The target is a DUF695 domain-containing protein from Actinomycetota, possibly a single domain of it.

Target sequence: MRAYLPMTIDGVRNFYLQKSCVPEIVYAPTIKFITANPELDDEEAEYEISMIAARASGGFVIAVELAEKEVSQHNEETIEILHEIIWDRVEALFVYDSVEDELTWYATQEVGDYLQSVGNK

Starting minibinder sequence: NRRLRRRLRYIFYRFAEKIDRAFIEFLREFRRRRGGGSEESEEIERLLLEIINFFLKSMREFVEEIIRRL

A model of the two together, with the target as the first chain:
């Protein structure tokens, strides 16, 4: 299951350095969301969820892949998970531009260089 | 046309993720076959990483340019 973790820059840095996190909220394109939004195809629903996560974030969204056994509950736009998420589950970093309301994709191996380029705070 | 731009942007990014995954698998196989640890093997691996990171950066910039023109 593809899921989206809203984060601040400090959240991303801590996750990258610790190689794990316990997210406060996990957005996902659940069957409840898809059923409630029948005008969206699967790809559009996935994108809409990513943007919902972005608008709730402190500027960043981490995309992850989770196994069904790791999910304890499915809400409409979110899921509940049983355990911490490890870095190996990360598929992408998205940087949110709140002015343009857009996400910019970065590969997982680019995260270290990205964090260094945007400063030491 | 906002819906079309959103779909194209998302399709491009999902495509970039697939390319990144294929590259990771390639490096994993390259490392397995060469065993690593030789100076030549490490230099080749470093060069491959530089090339693919350049390609991914270029692809990101390409996607942004296409979307800007839509």
């Amino acid at each position: 299951m593809r899921a989206y973790l809203p984060m601040t820059i400090d959240g991303v840095r801590n996750f990258y350095l610790q190689k794990s996190c316990v997210p406060e909220i996990v957005y996902a394109p659940t069957i409840k969301f898809i059923t409630a939004n029948p005008e969206l195809d699967d790809e559009e629903a996935e994108y809409e969820i990513s943007m919902i996560a972005a608008r709730a974030s402190g500027g960043f969204v981490i995309a992850v892949e989770l196994a069904e056994k790791e999910v304890s509950q499915h809400n409409e736009e979110t899921i509940e998970i049983l355990h911490e998420i490890i870095w190996d589950r990360v598929e992408a970093l998205f940087v949110y531009d709140s002015v343009e309301d857009e996400l910019t994709w970065y590969a997982t191996q680019e995260v270290g260089d990205y964090l260094q380029s945007v400063g030491n705070k | 046309n906002r819906r079309l731009r959103r779909r194209l942007r998302y399709i491009f990014y999902r495509f970039a993720e697939k390319i990144d995954r294929a590259f990771i698998e390639f490096l994993r196989e390259f490392r397995r076959r060469r065993g690593g640890g030789s100076e030549e093997s490490e230099e080749i691996e470093r060069l491959l990483l530089e090339i693919i990171n350049f390609f991914l950066k270029s692809m990101r910039e390409f996607v942004e340019e296409i979307i800007r023109r839509l």

All structures and effects described here come from computational prediction rather than measurement, and real binding may differ.

## Design 1: D20N

D20N is predicted to be tolerated. On the binder's first helix, Asn20 hydrogen-bonds to target Gln109 just as Asp20 does, so the charge seems dispensable. The starting design remains the current lead.

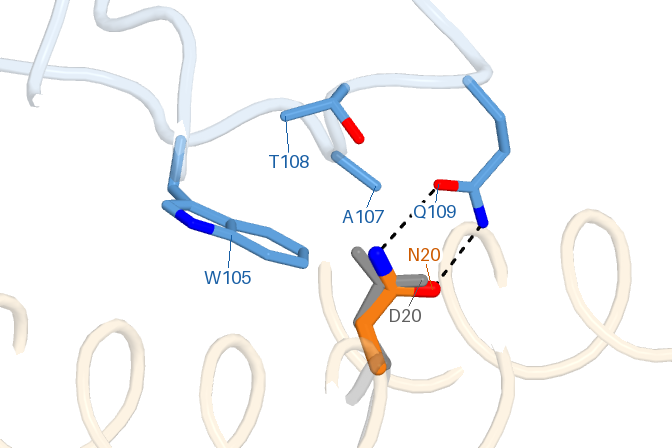
D20N near target Trp105, Thr108 and Gln109, with the old side chain gray, the new one orange and target residues blue. Only one of the repeated predictions is pictured each time, with dashes for its possible hydrogen bonds; the text counts only contacts that most of the models share.

## Design 2: L56Y

With L56Y, computed binding goes up, making this the current lead. Leu56, on the binder's second helix, touches only target Trp105, whereas tyrosine also reaches Ala107 and Glu110. The broader ring probably covers this patch better, although binder Arg5, Arg9 and Arg60 lose some contacts.

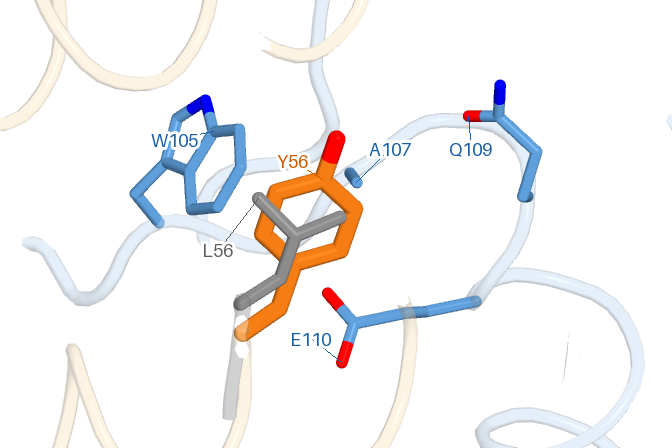
L56Y beside target Trp105, Ala107 and Glu110.

## Design 3: R60M

R60M is predicted to weaken binding and is dropped. Binder Arg60 forms a salt bridge with target Glu110, hydrogen-bonds to the Trp105 backbone and lies against Tyr106. Methionine merely rests on Trp105, suggesting that a long nonpolar chain cannot replace the charged tip.

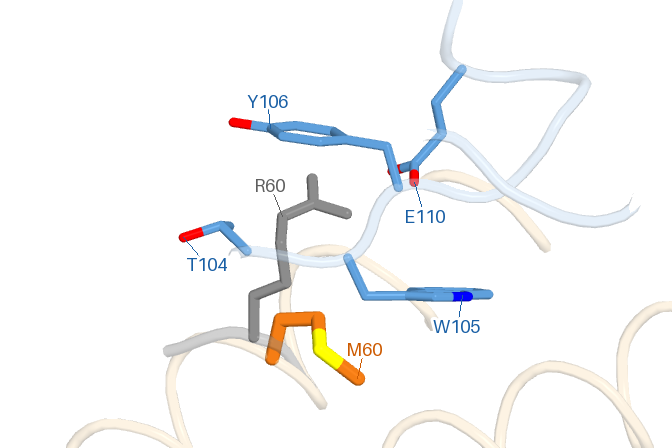
R60M with target Trp105, Tyr106 and Glu110.

## Design 4: A16H+D20H

Computed binding goes down with A16H+D20H, so the current lead stands. Both histidines touch target Trp105, but position 20 gives up its hydrogen bonds to Thr108 and Gln109, and binder Arg21 loses its salt bridge to target Glu91. Either change could be responsible.

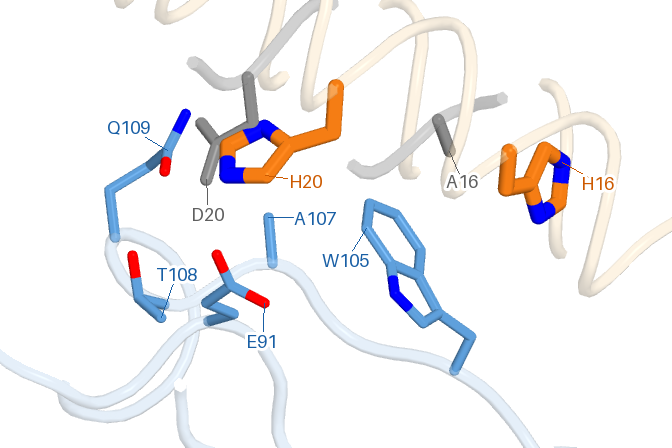
A16H+D20H near target Trp105, Thr108 and Gln109.

## Design 5: R60D

R60D is predicted to be severely damaging and is discarded. Aspartate keeps none of binder Arg60's contacts and finds no stable partner. It is short and carries the same charge as target Glu110, which may explain why it fares worse than methionine.

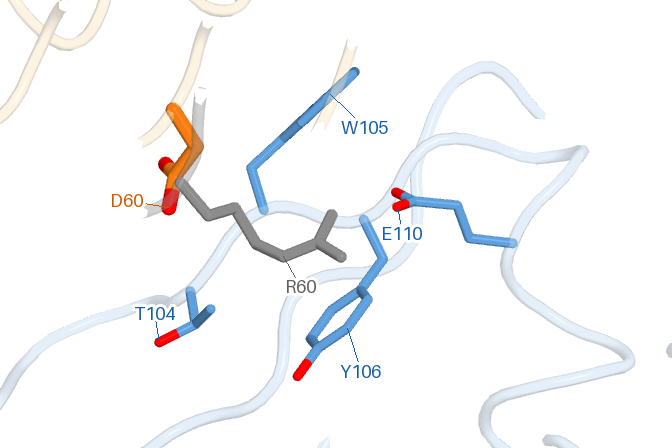
R60D with target Trp105, Tyr106 and Glu110.

## Design 6: Y13F+R60K

Y13F+R60K leaves computed binding essentially unchanged and is not adopted. Binder Phe13 stays against target Phe94, Leu103 and Trp105, though the tyrosine's hydrogen bond to the Leu103 backbone disappears. Lys60 preserves the bonds to target Glu110 and the Trp105 backbone, consistent with a need for a long, positive side chain.

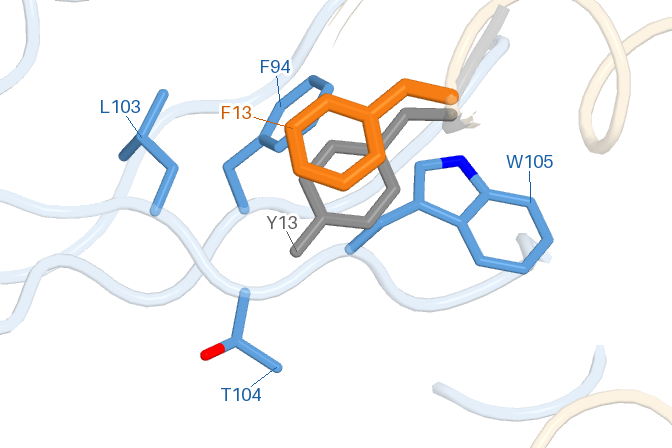
Y13F among target Phe94, Leu103, Thr104 and Trp105.

## Design 7: D20N

D20N, now alongside Tyr56, is predicted to be advantageous and joins the current lead. Binder Asp20 bonds to target Thr108 and Gln109; asparagine keeps the Gln109 bond and settles against Trp105. Binder Asn53 also gains a hydrogen bond to Gln109. This change made no clear difference earlier, so its value seems to depend on its neighbors.

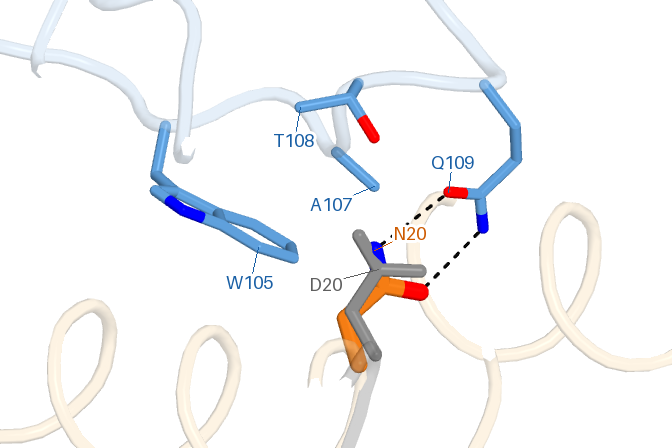
D20N near target Trp105, Thr108 and Gln109.

## Design 8: R3E+Y56L

Computed binding falls sharply with R3E+Y56L, and the pair is dropped. Binder position 3 trades a salt bridge with target Glu48 for a hydrogen bond to Tyr47, leaving like charges close together. Leu56 keeps target Trp105 but loses Ala107 and Glu110. This design cannot separate the two effects.

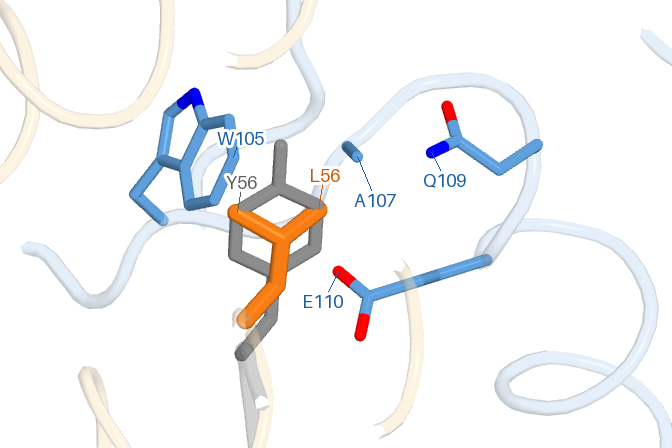
Y56L beside target Trp105, Ala107 and Glu110.

## Design 9: R5K+Y56L

R5K+Y56L is predicted to weaken binding greatly and is set aside. Neither arginine nor lysine at binder position 5 has a stable partner, while Leu56 again loses target Ala107 and Glu110. Binder Asn20 and Asn53 also lose contacts. The missing tyrosine is the likelier cause, though it is not isolated here.

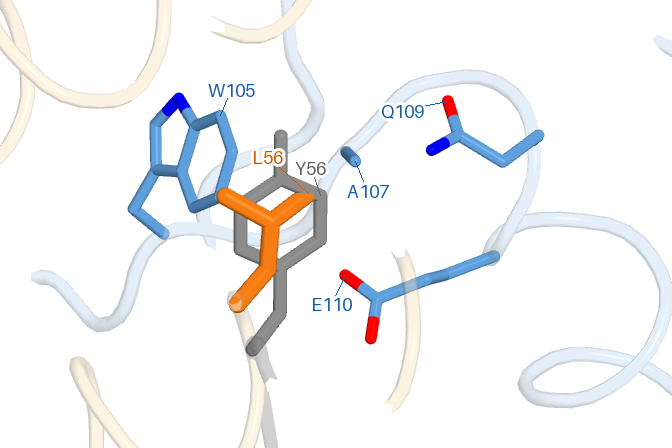
Y56L with target Trp105, Ala107, Gln109 and Glu110.

## Design 10: R3E+A16L

R3E+A16L is predicted to strengthen binding and becomes the current lead. Binder Glu3 again exchanges the salt bridge with target Glu48 for a hydrogen bond to Tyr47. Leu16 offers target Trp105 more nonpolar surface than alanine, and binder Arg6 gains hydrogen bonds to the backbone of target Glu100 and Asp101. Neither change can take the credit alone.

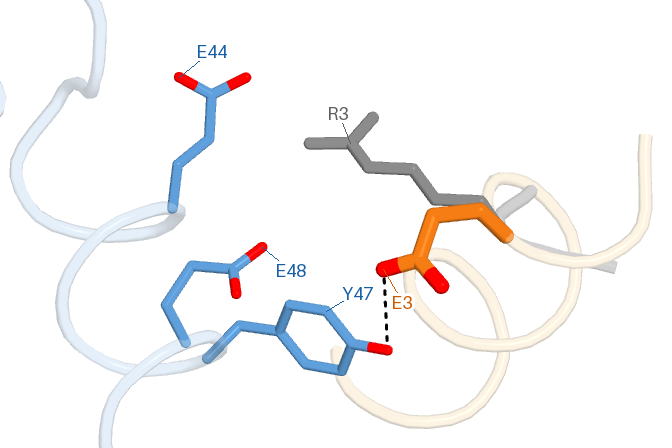
R3E near target Glu44, Tyr47 and Glu48.

## Design 11: Y10M

Y10M lowers computed binding and is not kept. Binder Tyr10 hydrogen-bonds to target Tyr4 and Glu46 while nestling against Glu46, Tyr47, Ser50 and Phe94. Methionine touches only Glu44 and Tyr47, so this site appears to favor a ring with a polar tip.

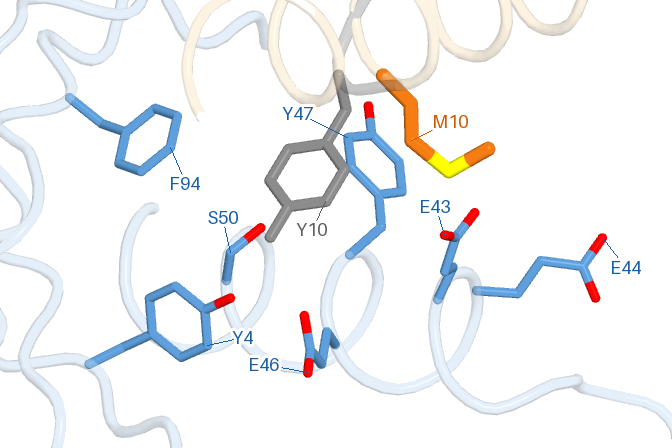
Y10M among target Tyr4, Glu44, Glu46, Tyr47, Ser50 and Phe94.

## Design 12: Y10K

Y10K is predicted to be highly damaging, and Tyr10 stays. Of the tyrosine's target partners, lysine retains only Tyr47, and it forms no salt bridge with Glu46. Placing an unpaired charge in a partly aromatic site may add to the cost.

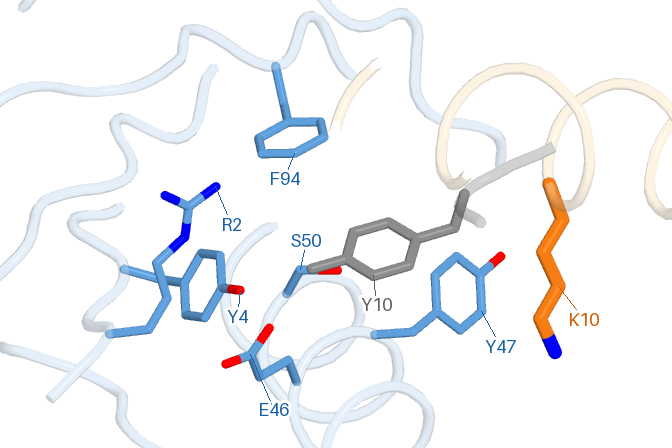
Y10K among target Tyr4, Glu46, Tyr47 and Phe94.

## Design 13: R7Y

Computed binding holds steady with R7Y, and the current lead is retained. Binder Arg7 forms a salt bridge with target Glu44 and leans on Tyr47; tyrosine lies against both. That contact, or new salt bridges from binder Arg68 to target Glu100 and Glu102, may offset the lost charge pair.

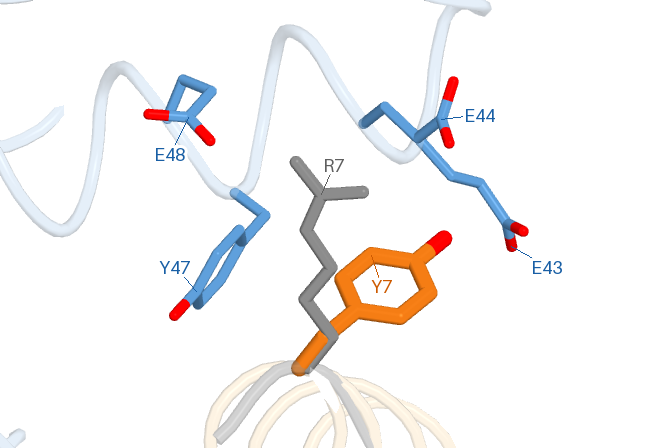
R7Y beside target Glu44 and Tyr47.

## Design 14: Y10Q+Y13F

Y10Q+Y13F is predicted to weaken binding and is dropped. Binder Gln10 touches only target Tyr47, without the tyrosine's hydrogen bonds, whereas Phe13 keeps Tyr13's contacts with target Thr104 and Trp105. Together with the earlier designs, this points to position 10 as the probable cause.

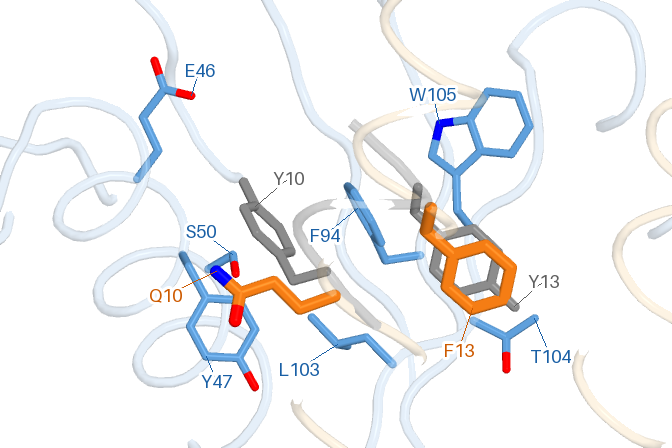
Y10Q+Y13F with target Glu46, Tyr47, Phe94, Thr104 and Trp105.

## Design 15: E17D+N53L

With E17D+N53L, computed binding goes down, and neither change is kept. Binder Asp17 preserves the salt bridge to target Arg2 and the hydrogen bond to Trp105, but no longer touches Glu91. Leu53 cannot make Asn53's hydrogen bond to target Gln109 and loses contact with Glu110. Either change may contribute.

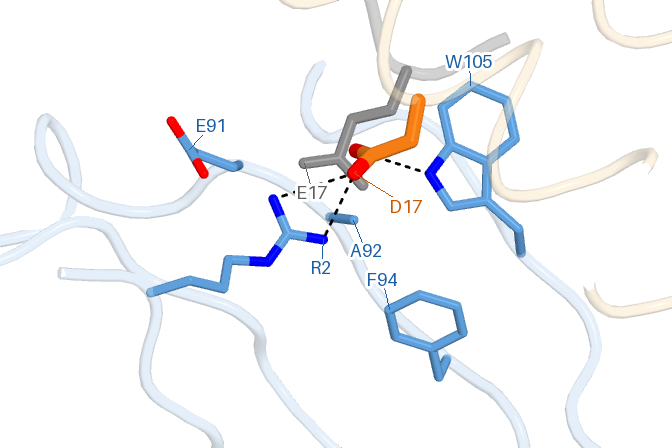
E17D near target Arg2, Glu91 and Trp105.

## Design 16: R6Y+L16A

R6Y+L16A is predicted to be very damaging and is discarded. Binder Arg6 grips the target's acidic loop through a salt bridge to Asp101 and hydrogen bonds to the Glu100 and Asp101 backbone; tyrosine instead touches Tyr47. Ala16 still meets target Trp105, with a smaller side chain. Both changes plausibly cost something.

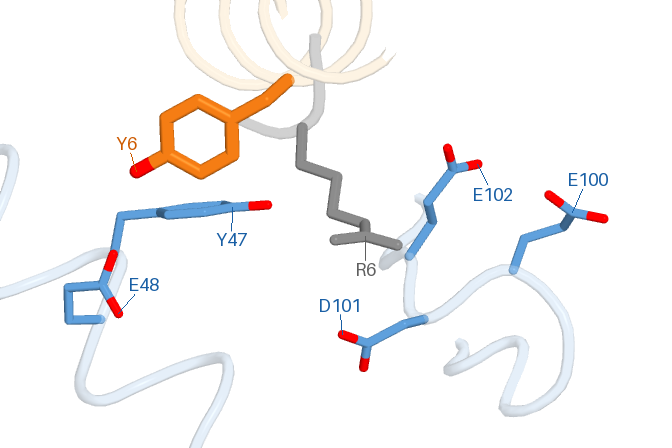
R6Y with target Tyr47, Glu100, Asp101 and Glu102.

## Design 17: R9S

R9S is predicted to be tolerated but does not replace the current lead. Serine loses binder Arg9's salt bridge to target Glu102 and its hydrogen bonds to Thr104 and the Leu103 backbone. Binder Arg68 now pairs with Glu102, which may compensate. A well-connected residue is not necessarily indispensable.

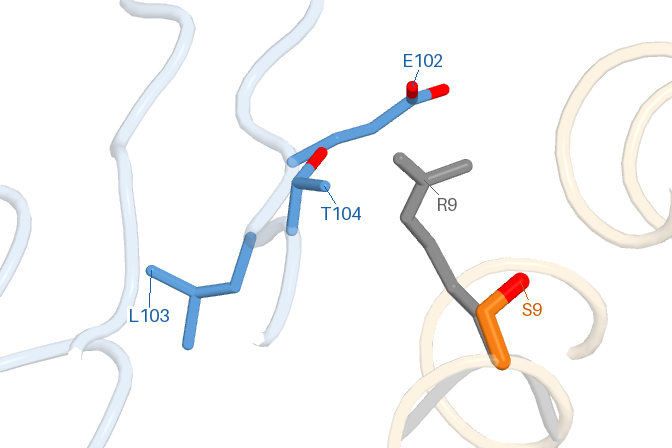
R9S beside target Glu102, Leu103 and Thr104.

## Design 18: Y56P+K57L

Y56P+K57L reduces computed binding and is set aside. Binder Pro56 still touches target Trp105, Ala107 and Glu110, and position 57 only grazes Glu110 with either residue. These contacts do not explain the result. Proline may distort the second helix, where binder Leu49 and Asn53 lose interactions with target Gln109.

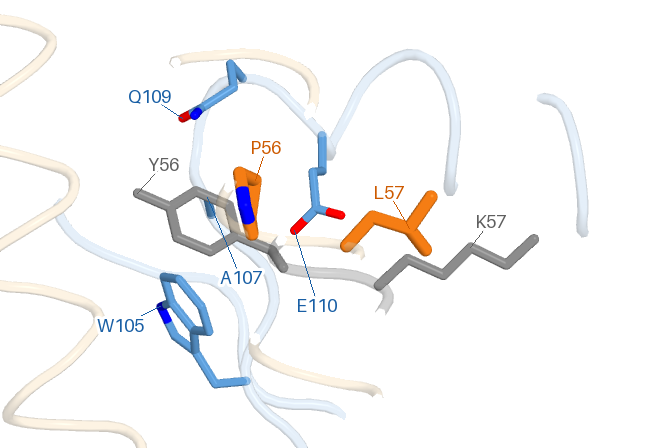
Y56P+K57L near target Trp105, Ala107, Gln109 and Glu110.

## Design 19: Y56L

Y56L on its own is predicted to be damaging, so Tyr56 stays. Leucine touches target Trp105 and Glu110 but misses Ala107, and binder Asn53 loses contact with Glu110. The isolated change supports the inference that this patch prefers the larger ring.

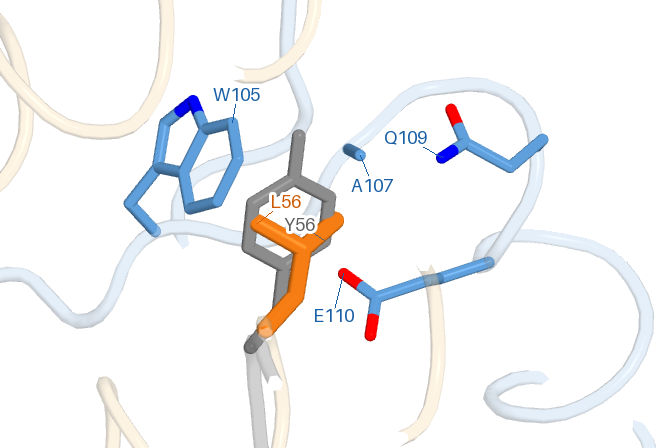
Y56L beside target Trp105, Ala107 and Glu110.

## What the predictions favor

Design 10 is the best overall, carrying R3E+A16L+D20N+L56Y. Its predicted binding is far better than that of the starting design, and its interface is modelled with confidence.

Final sequence: NRELRRRLRYIFYRFLEKINRAFIEFLREFRRRRGGGSEESEEIERLLLEIINFFYKSMREFVEEIIRRL

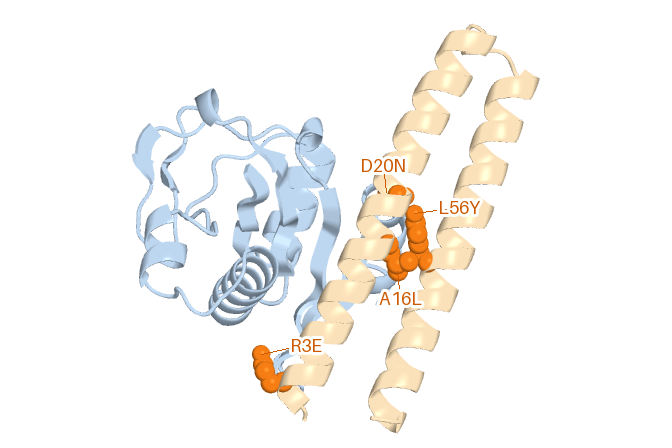
The final complex, with the target pale blue, the binder pale orange and side chains that differ from the start as orange spheres.

The predictions favor surrounding target Trp105 from both binder helices. Tyrosine suits position 56, reaching on to target Ala107 and Glu110, and position 13 appears to accept either tyrosine or phenylalanine. Asparagine is preferred at 20 once Tyr56 is present, bonding to target Gln109. Leu16 also lies against Trp105, though its benefit is seen only together with Glu3.

Binder position 10 favors tyrosine, whose ring meets target Tyr47 and Phe94 and which hydrogen-bonds to Tyr4 and Glu46. Position 60 favors a long, positive side chain, arginine or apparently lysine, to reach target Glu110 and the Trp105 backbone. Binder Arg6, Glu17 and Asn53 seem worth keeping, although each is tested only in a pair. Positions 7 and 9 are more forgiving.

The predictions argue against methionine, lysine or glutamine at binder position 10, methionine and especially aspartate at 60, leucine and probably proline at 56, and paired histidines at 16 and 20.